# Editing a nanobody against a STAS/SEC14 domain-containing protein

The target was a STAS/SEC14 domain-containing protein from Bacteroidota.

Target sequence: MSYSIEIDHVRKIVIHRHKGNIQRSELGDFWRELLAIKEFTERKYNLLTDYRKAKFSFSDEELEPVDTFLKSIKHIIDGKRNAVIVNDPDNYALTLLVGKESAKQVNFHVNLFSTEKAAFDYLM

Starting nanobody binder, numbered sequentially: QVQLVESGGALVQPGGSLRLSCAASGFSIKNLYLRWYRQAPGKEREWVAGMIDVFGSTSYEDSVKGRFTISRDDARNTVYLQMNSLKPEDTAVYYCNVLYEGDYWGQGTQVTVSS

Predicted structure:
């Protein structure tokens, strides 16, 4: 498992950090684990995602449309924020890979940052 | 109207196999989070297997890993649970679950593995 999940009860966030290559199935593994976390599904915790030590092993063109999946879980993610930390937050390809536009359609707020501080400030 | 109907539960001997089916109607199961749960008498419902096809991912509870396989058939709009090497502790009512703007459950199908 090349990622970790931590729960910060003070800031009320779920912290996801990935090291190494991100396989498409690992995105699915993460979502299944996240959807089992009551702090996220029931207690309005937000999400911090750290990809600074990660690299996607697939292109945005290879990603199946996630719109149907995200719509199916709108009742959980509506109004929530995901702060994504990457080395190059202005990289358009990264915005596609993290599903920023698809998330917007279901009121799930995904934004990219280059520092942990900026990401935490966004989630406050 | 969203509906899930499980079938295929039976009485089998230890070491046997069964395939459970969960037919969905009123919506497409494609790209949704699909799960199987089970509930033994006097116990809480427990997760058994899940898949999120859009990510190409499947997962299993440790005690069934390597013996059970979740799959789907989009043309039949049906979720399957193939159960091999069945053990008495697999005896339970098996439930299909789909996460689709809320949790949808089938009525369950009884699997009994007699020792």
């Amino acid at each position: 498992m090349s990622y970790s999940i931590e729960i910060d009860h003070v800031r009320k966030i779920v912290i996801h950090r990935h090291k190494g290559n991100i396989q498409r199935s690992e995105l699915g593994d993460f979502w299944r684990e996240l959807l089992a976390i009551k702090e996220f599904t029931e207690r309005k915790y937000n999400l911090l995602t750290d990809y600074r030590k990660a690299k996607f092993s697939f292109s945005d063109e290879e990603l199946e449309p996630v719109d149907t999946f995200l719509k199916s879980i709108k009742h959980i993610i509506d109004g929530k924020r995901n702060a994504v930390i990457v080395n190059d937050p202005d990289n358009y390809a990264l915005t596609l890979l993290v599903g920023k536009e698809s998330a917007k359609q279901v009121n799930f707020h995904v934004n990219l940052f280059s520092t942990e501080k900026a990401a935490f400030d966004y989630l406050m | 109207q969203v509906q899930l109907v499980e079938s295929g539960g039976a009485l089998v001997q230890p070491g046997g196999s069964l395939r459970l089916s969960c037919a969905a109607s009123g919506f497409s199961i494609k790209n949704l989070y699909l799960r199987w749960y089970r509930q033994a008498p006097g116990k809480e419902r427990e997760w058994v297997a899940g898949m999120i096809d859009v990510f190409g991912s499947t997962s299993y509870e440790d005690s069934v890993k390597g013996r059970f396989t979740i799959s789907r058939d989009d043309a039949r709009n049906t979720v399957y649970l193939q159960m091999n090497s069945l053990k008495p502790e697999d005896t339970a009512v098996y439930y299909c679950n789909v996460l689709y703007e809320g949790d949808y459950w089938g009525q369950g199908t009884q699997v009994t593995v007699s020792s």

All structures and effects on binding were computed, and none was tested experimentally.

1. The edit p.Leu99His replaced a leucine in the binder's CDR3 loop that rested against target Ile73 and His75. The predicted verdict was greatly reduced binding, so the starting design remained the baseline. No reliable binding pose emerged, perhaps because a polar ring suited this partly hydrophobic patch poorly.

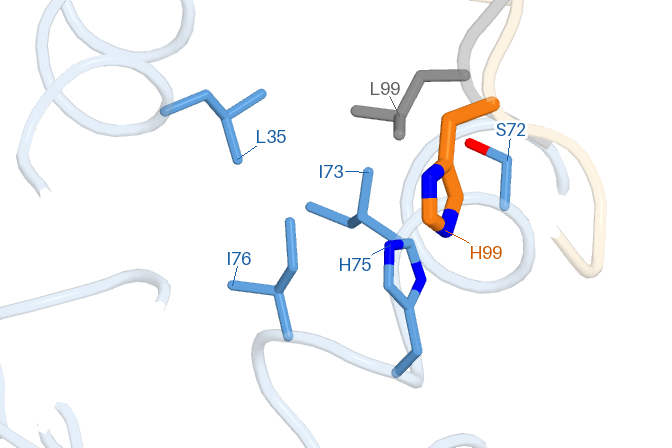
The edit p.Leu99His is overlaid on the earlier pose, with the old side chain gray, the new one orange, and target residues including Ile73 and His75 blue. These views use one predicted model apiece and draw its polar contacts as dashes; only those that persist from model to model count as bonds in the text.

2. In CDR1, p.Lys30Pro/p.Tyr33Glu changed a lysine that grazed target Thr68 and a tyrosine that lay against target Arg32 and Leu35. Relative to the baseline, the variant was predicted to bind far worse. It could not be placed confidently. Lost aromatic packing or a proline-constrained loop could each have been responsible.

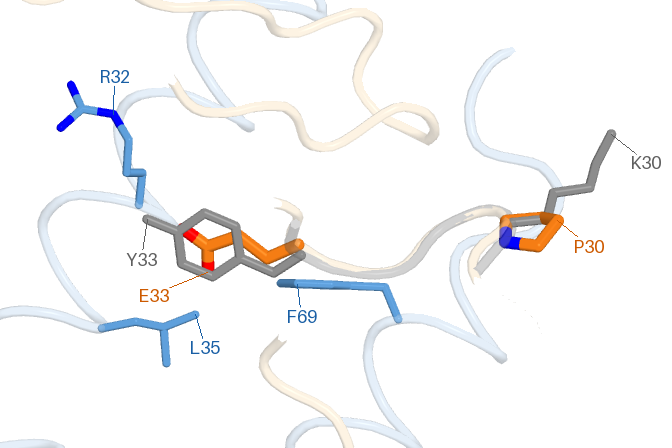
The edits p.Lys30Pro/p.Tyr33Glu are shown with target Arg32, Leu35 and Phe69.

3. The edit p.Tyr100Phe removed the hydroxyl from a CDR3 residue that brushed target Ser72. It was predicted to be neutral and was not kept. Phenylalanine made the same marginal contact, suggesting that the hydroxyl mattered little. Binder Asp53 also came near the like-charged target Glu64.

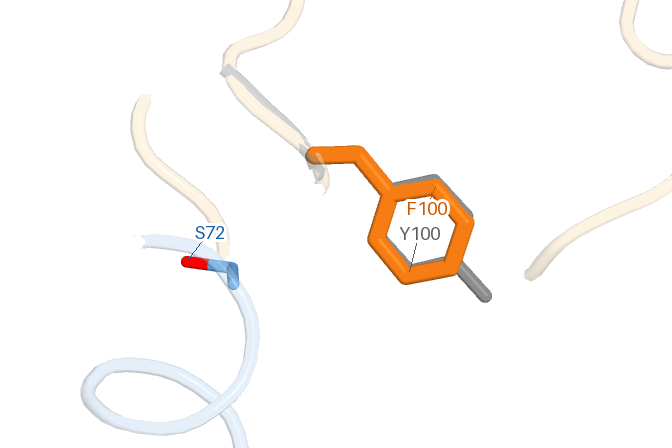
The edit p.Tyr100Phe is shown with target Ser72.

4. In CDR2, p.Val54Thr/p.Ser59Gly changed a valine packed against target Glu64 and Val66, and a serine that touched and hydrogen-bonded to target Arg32. The computed verdict was improved binding, and the variant became the baseline. Thr54 lay against target Pro65 and Val66, while Gly59 scarcely reached the arginine. Added polarity at 54 or extra room at 59 might have helped, but this trial could not separate them.

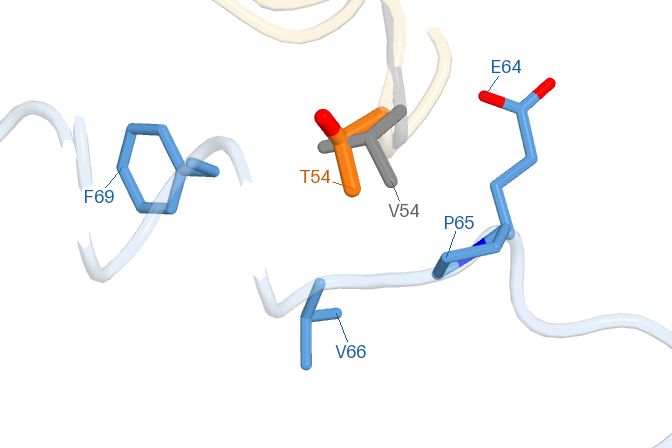
The edit p.Val54Thr is shown with target Glu64, Pro65 and Val66.

5. The CDR2 pair p.Ile52Asn/p.Gly56Ile replaced an isoleucine seated against target Arg32 and Phe69, and a glycine that skimmed target Ser25. Modeled binding was far worse than the baseline's. No dependable pose was found, possibly because asparagine removed hydrophobic packing or because a branched residue at 56 strained the loop.

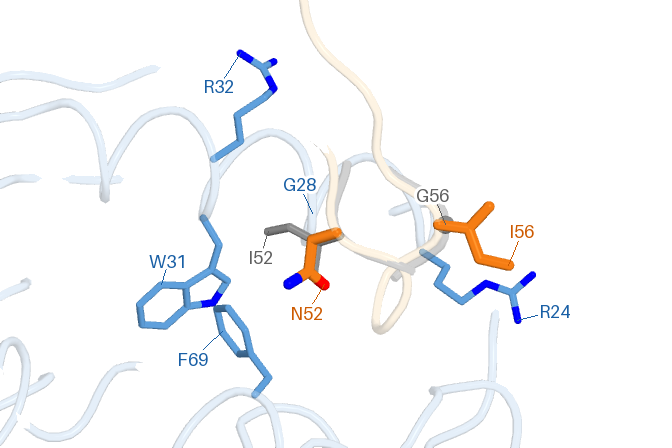
The edits p.Ile52Asn/p.Gly56Ile are shown with target Arg24, Arg32 and Phe69.

6. The edit p.Thr58Met changed a CDR2 residue whose backbone hydrogen-bonded to target Arg32. It was predicted to be neutral, and threonine stayed. The bond persisted, as was plausible for a contact made by the main chain.

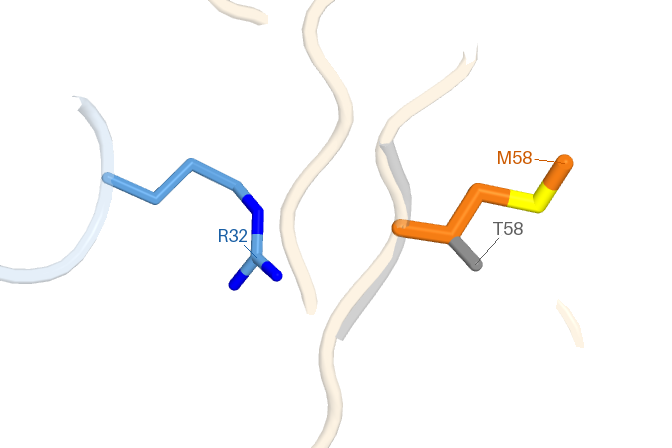
The edit p.Thr58Met is shown with target Arg32.

7. The pair p.Ile52Leu/p.Ser57Ile altered the isoleucine beside target Arg32 and Phe69, and a CDR2 serine that lay on target Gly28 and hydrogen-bonded to Asp29 and Arg32. The predicted verdict was greatly reduced binding. The pose became uncertain. Isoleucine could not reproduce the serine's side-chain hydrogen bonds, and leucine branched differently at 52, so either edit might have been at fault.

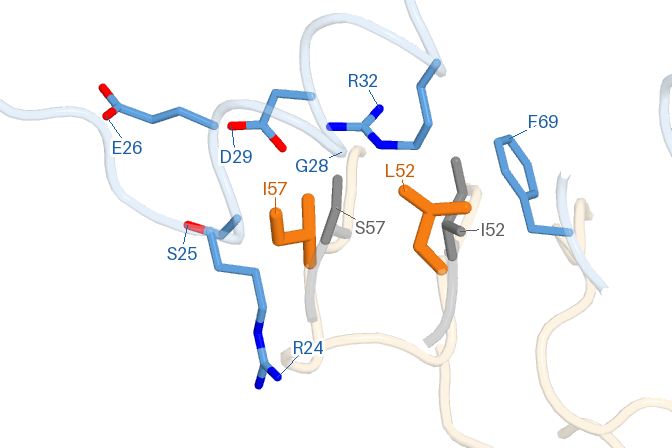
The edits p.Ile52Leu/p.Ser57Ile are overlaid on the earlier pose with target Gly28, Asp29, Arg32 and Phe69.

8. The edit p.Thr58Ile again replaced the threonine whose backbone bonded to target Arg32. The variant was expected to bind about as well as the baseline and was set aside. Ile58 only grazed target Asp29 and Arg32, suggesting that the backbone bond was dispensable.

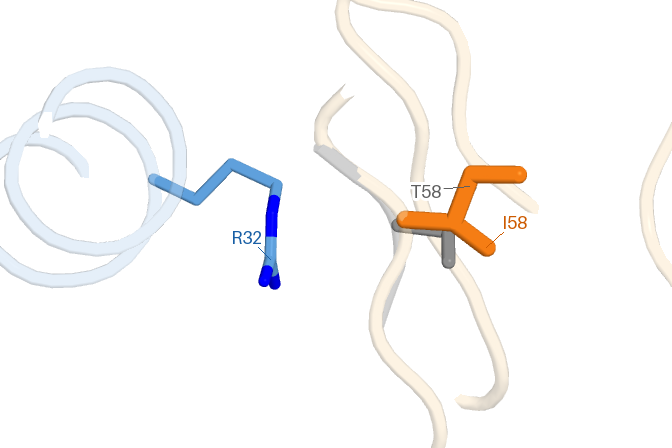
The edit p.Thr58Ile is shown with target Arg32.

9. The edit p.Leu99Ile moved the branch point of the side chain resting on target Ile73 and His75. It was predicted to be neutral, and leucine stayed. Ile99 made only light contact with target Ser72, Ile73 and His75. Taken with the histidine result, this suggested that hydrophobic character mattered more here than exact fit.

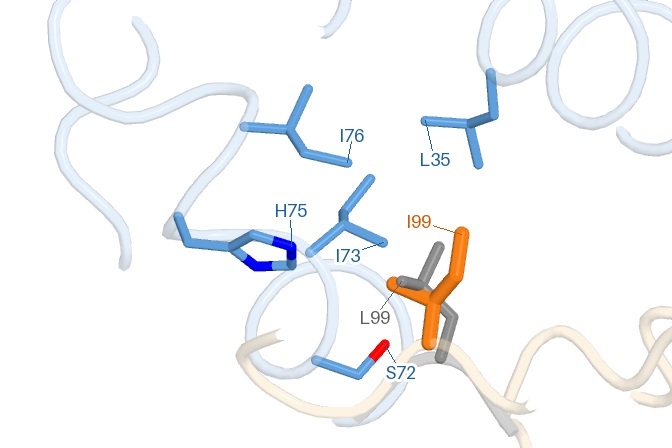
The edit p.Leu99Ile is shown with target Ser72, Ile73 and His75.

10. The edit p.Gly56Asn added an amide side chain where CDR2 skimmed target Ser25. The computed verdict was improved binding, and the edit joined the baseline. Asn56 merely brushed target Arg24 and Ser25, so contacts did not explain the gain. Asparagine tolerates many of the turn conformations that glycine adopts and may have steadied the loop.

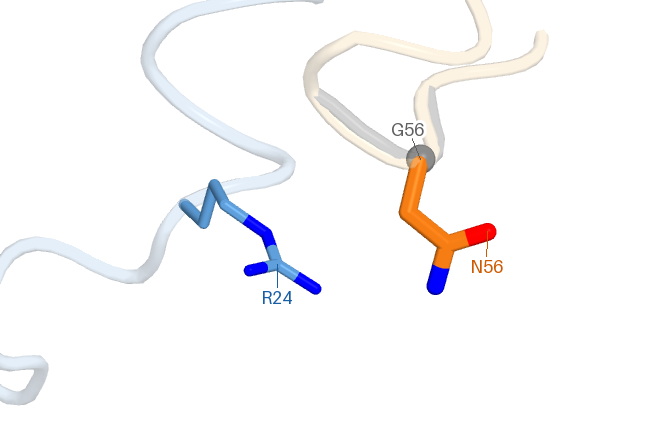
The edit p.Gly56Asn is shown with target Arg24.

11. The pair p.Thr58Ile/p.Leu99Ile replaced the threonine bonded to target Arg32 and the leucine now packed against target Ile73, His75 and Ile76. Predicted binding was about level with the baseline, and neither edit was kept. Ile58 lightly touched target Asp29 and Arg32, as Ile99 did target Leu35, Ser72, Ile73 and His75. The looser contacts seemed as tolerable together as apart.

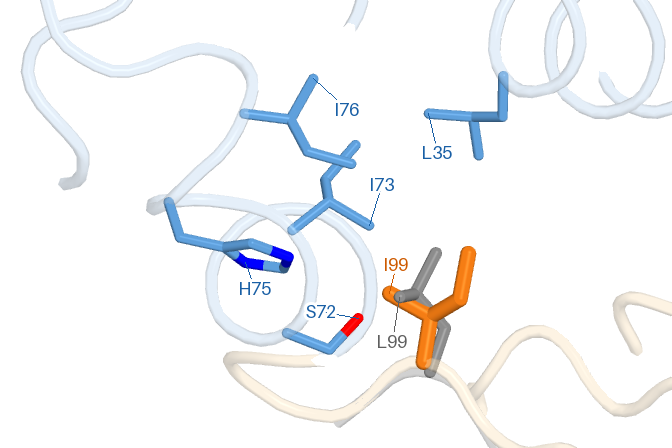
The edit p.Leu99Ile is shown with target Leu35, Ile73, His75 and Ile76.

12. In CDR1, p.Leu32Ile reshaped a binder residue that scarcely reached target Thr68 and Ser72. It was predicted to be beneficial and entered the baseline. Ile32 packed against target Ser72, and neighboring binder Asn31 gained a backbone-to-backbone hydrogen bond with target Phe69. Branching closer to the main chain may have settled the loop against this target helix.

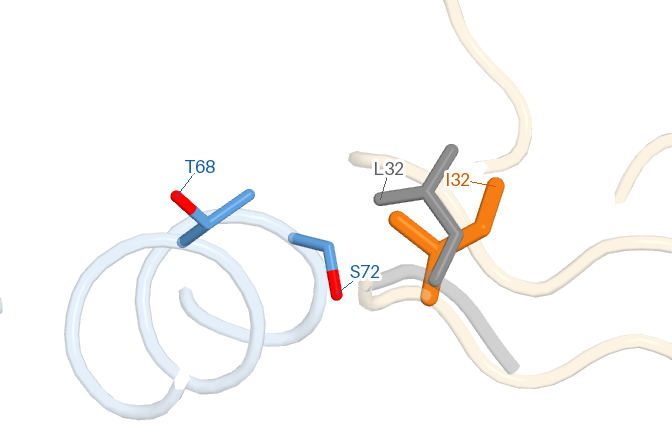
The edit p.Leu32Ile is shown with target Thr68 and Ser72.

13. The edit p.Gly59Ser restored the original serine where glycine grazed target Arg32. The predicted verdict was greatly reduced binding. Serine regained its packing and hydrogen bond with the arginine, so the contacts alone did not account for the loss. This reversal isolated a benefit of glycine in the current baseline, perhaps extra room or backbone freedom.

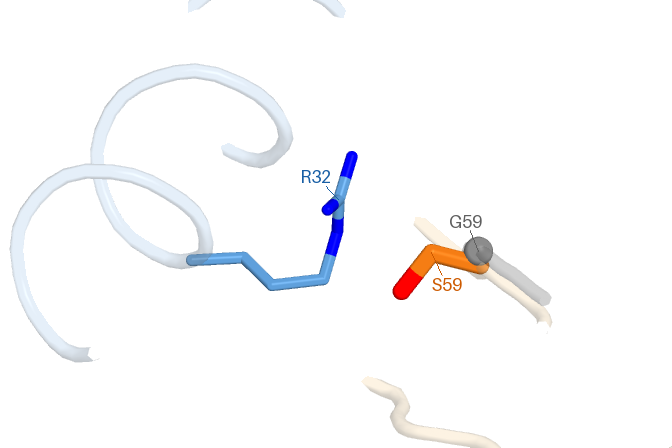
The edit p.Gly59Ser is shown with target Arg32.

14. The edit p.Gly50His put a ring on another CDR2 glycine at the fringe of target Arg32. Relative to the baseline, modeled binding was far worse. His50 packed against the arginine, which lost its packing with binder Ile52 and its hydrogen bonds with binder Ser57 and Thr58. Binder Tyr33 gained packing against target Trp31 and hydrogen bonds to the backbone of target Gly28 and Arg32. These apparently failed to offset the disruption caused by the added bulk.

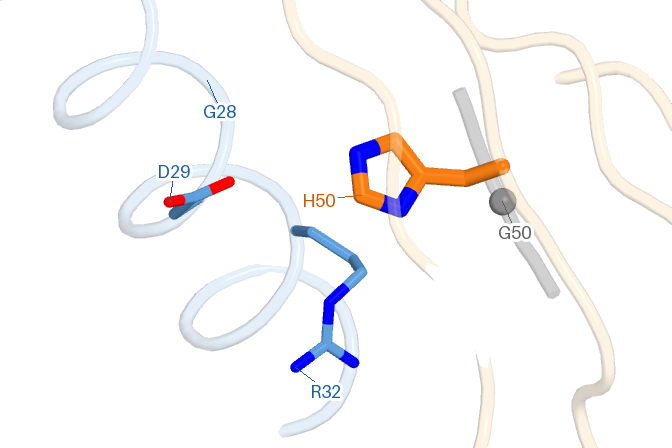
The edit p.Gly50His is shown with target Gly28, Asp29 and Arg32.

15. The edit p.Gly59Glu placed a negative charge where glycine brushed the positive target Arg32. It was predicted to be strongly detrimental. Glu59 lay against the arginine without forming a salt bridge, and binder Thr58 lost its backbone bond. As with serine, the likely problem was having a side chain here at all.

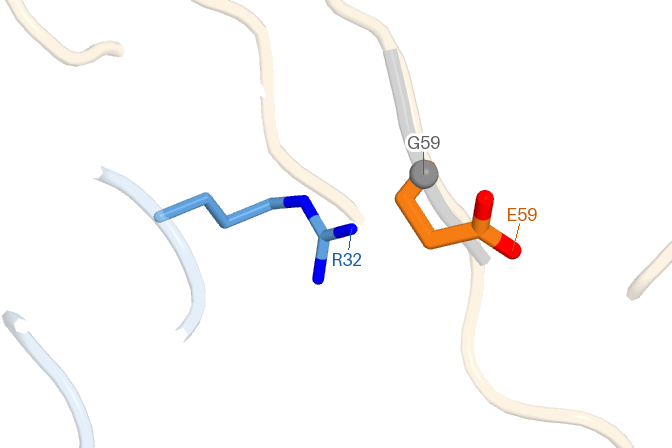
The edit p.Gly59Glu is shown with target Arg32.

16. The pair p.Lys30Arg/p.Ser57Asn changed the lysine grazing target Thr68 and the serine that lay on target Gly28 and bonded to Asp29 and Arg32. The computed verdict was greatly reduced binding. Arg30 remained peripheral, while Asn57 kept most of the serine's contacts but bonded to the target backbone at Ser25 instead of Asp29. Binder Thr58 lost its backbone bond, and binder Leu99 its packing against target Ile76. The larger residue at 57 may have shifted the interface, although neither edit was tested alone.

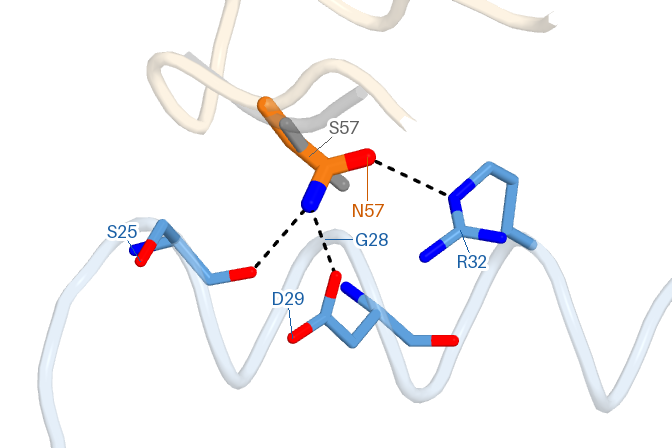
The edit p.Ser57Asn is shown with target Ser25, Gly28, Asp29 and Arg32.

17. The edit p.Ile52Ser put a small polar residue in place of the isoleucine against target Arg32 and Phe69. The variant was expected to bind far worse than the baseline. It had no reliable pose, probably because serine could not cover the phenyl ring and the arginine's hydrocarbon stem.

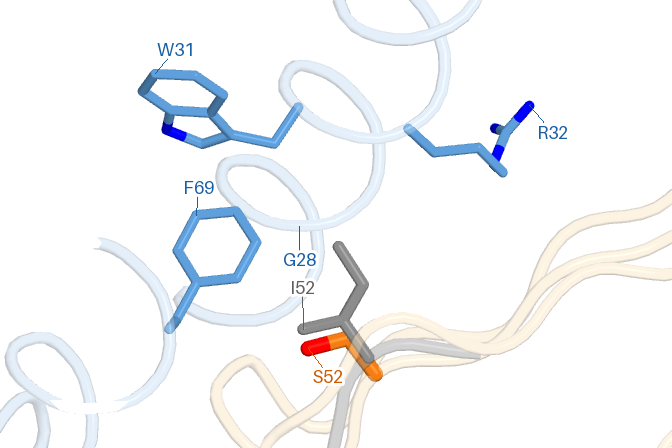
The edit p.Ile52Ser is shown with target Trp31, Arg32 and Phe69.

18. The edit p.Ile52Val trimmed one carbon from the same side chain beside target Arg32 and Phe69. It was predicted to be strongly detrimental. Valine kept both contacts, and binder Glu101 gained one with target Lys71, but binder Asn31 and Thr54 no longer packed against target Pro65. The full length of isoleucine may have been needed to seat both loops.

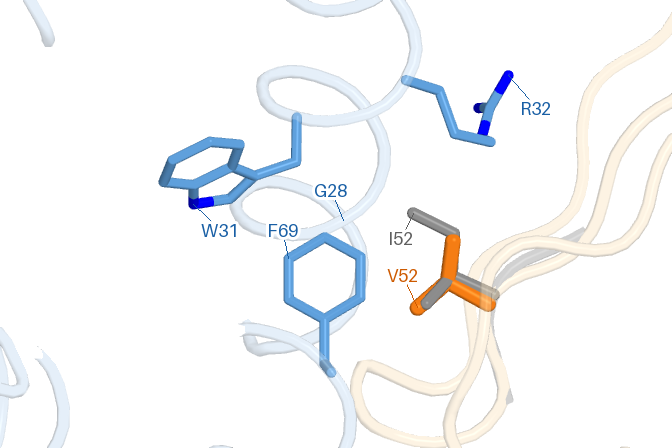
The edit p.Ile52Val is shown with target Trp31, Arg32 and Phe69.

The best design carried p.Leu32Ile/p.Val54Thr/p.Gly56Asn/p.Ser59Gly. It had a confidently modeled interface and was predicted to bind far better than the starting nanobody.

Final sequence: QVQLVESGGALVQPGGSLRLSCAASGFSIKNIYLRWYRQAPGKEREWVAGMIDTFNSTGYEDSVKGRFTISRDDARNTVYLQMNSLKPEDTAVYYCNVLYEGDYWGQGTQVTVSS

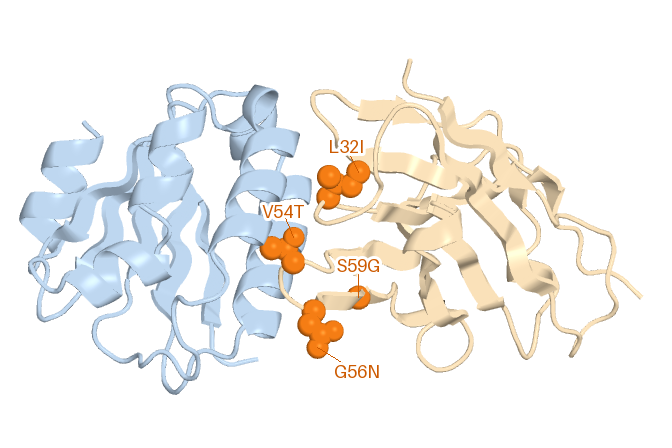
The final complex is shown with the target pale blue, the binder pale orange and the changed side chains as orange spheres.

The predictions favored a binder whose CDR2 fitted closely around target Arg32 and Phe69. That meant hydrophobic isoleucine at 52, glycine at 50 and 59, and probably a small hydrogen-bonding serine at 57. Asparagine was favored at 56, while Thr54 lay against target Pro65, Val66 and Phe69 but was never tested alone. Binder Phe55, never edited, packed among target Arg24, Leu27, Gly28, Trp31 and Phe69.

In the other loops, the predictions favored Ile32 against target Ser72 and an aliphatic residue at 99 near target Ile73 and His75, with binder Tyr33 retained against target Arg32 and Leu35. Binder positions 58 and 100 tolerated the replacements tried. The changes to avoid were shortening Ile52 or making it polar, placing histidine at 99, and adding side chains at 50 or 59, even ones that offered target Arg32 a hydrogen bond or an opposite charge.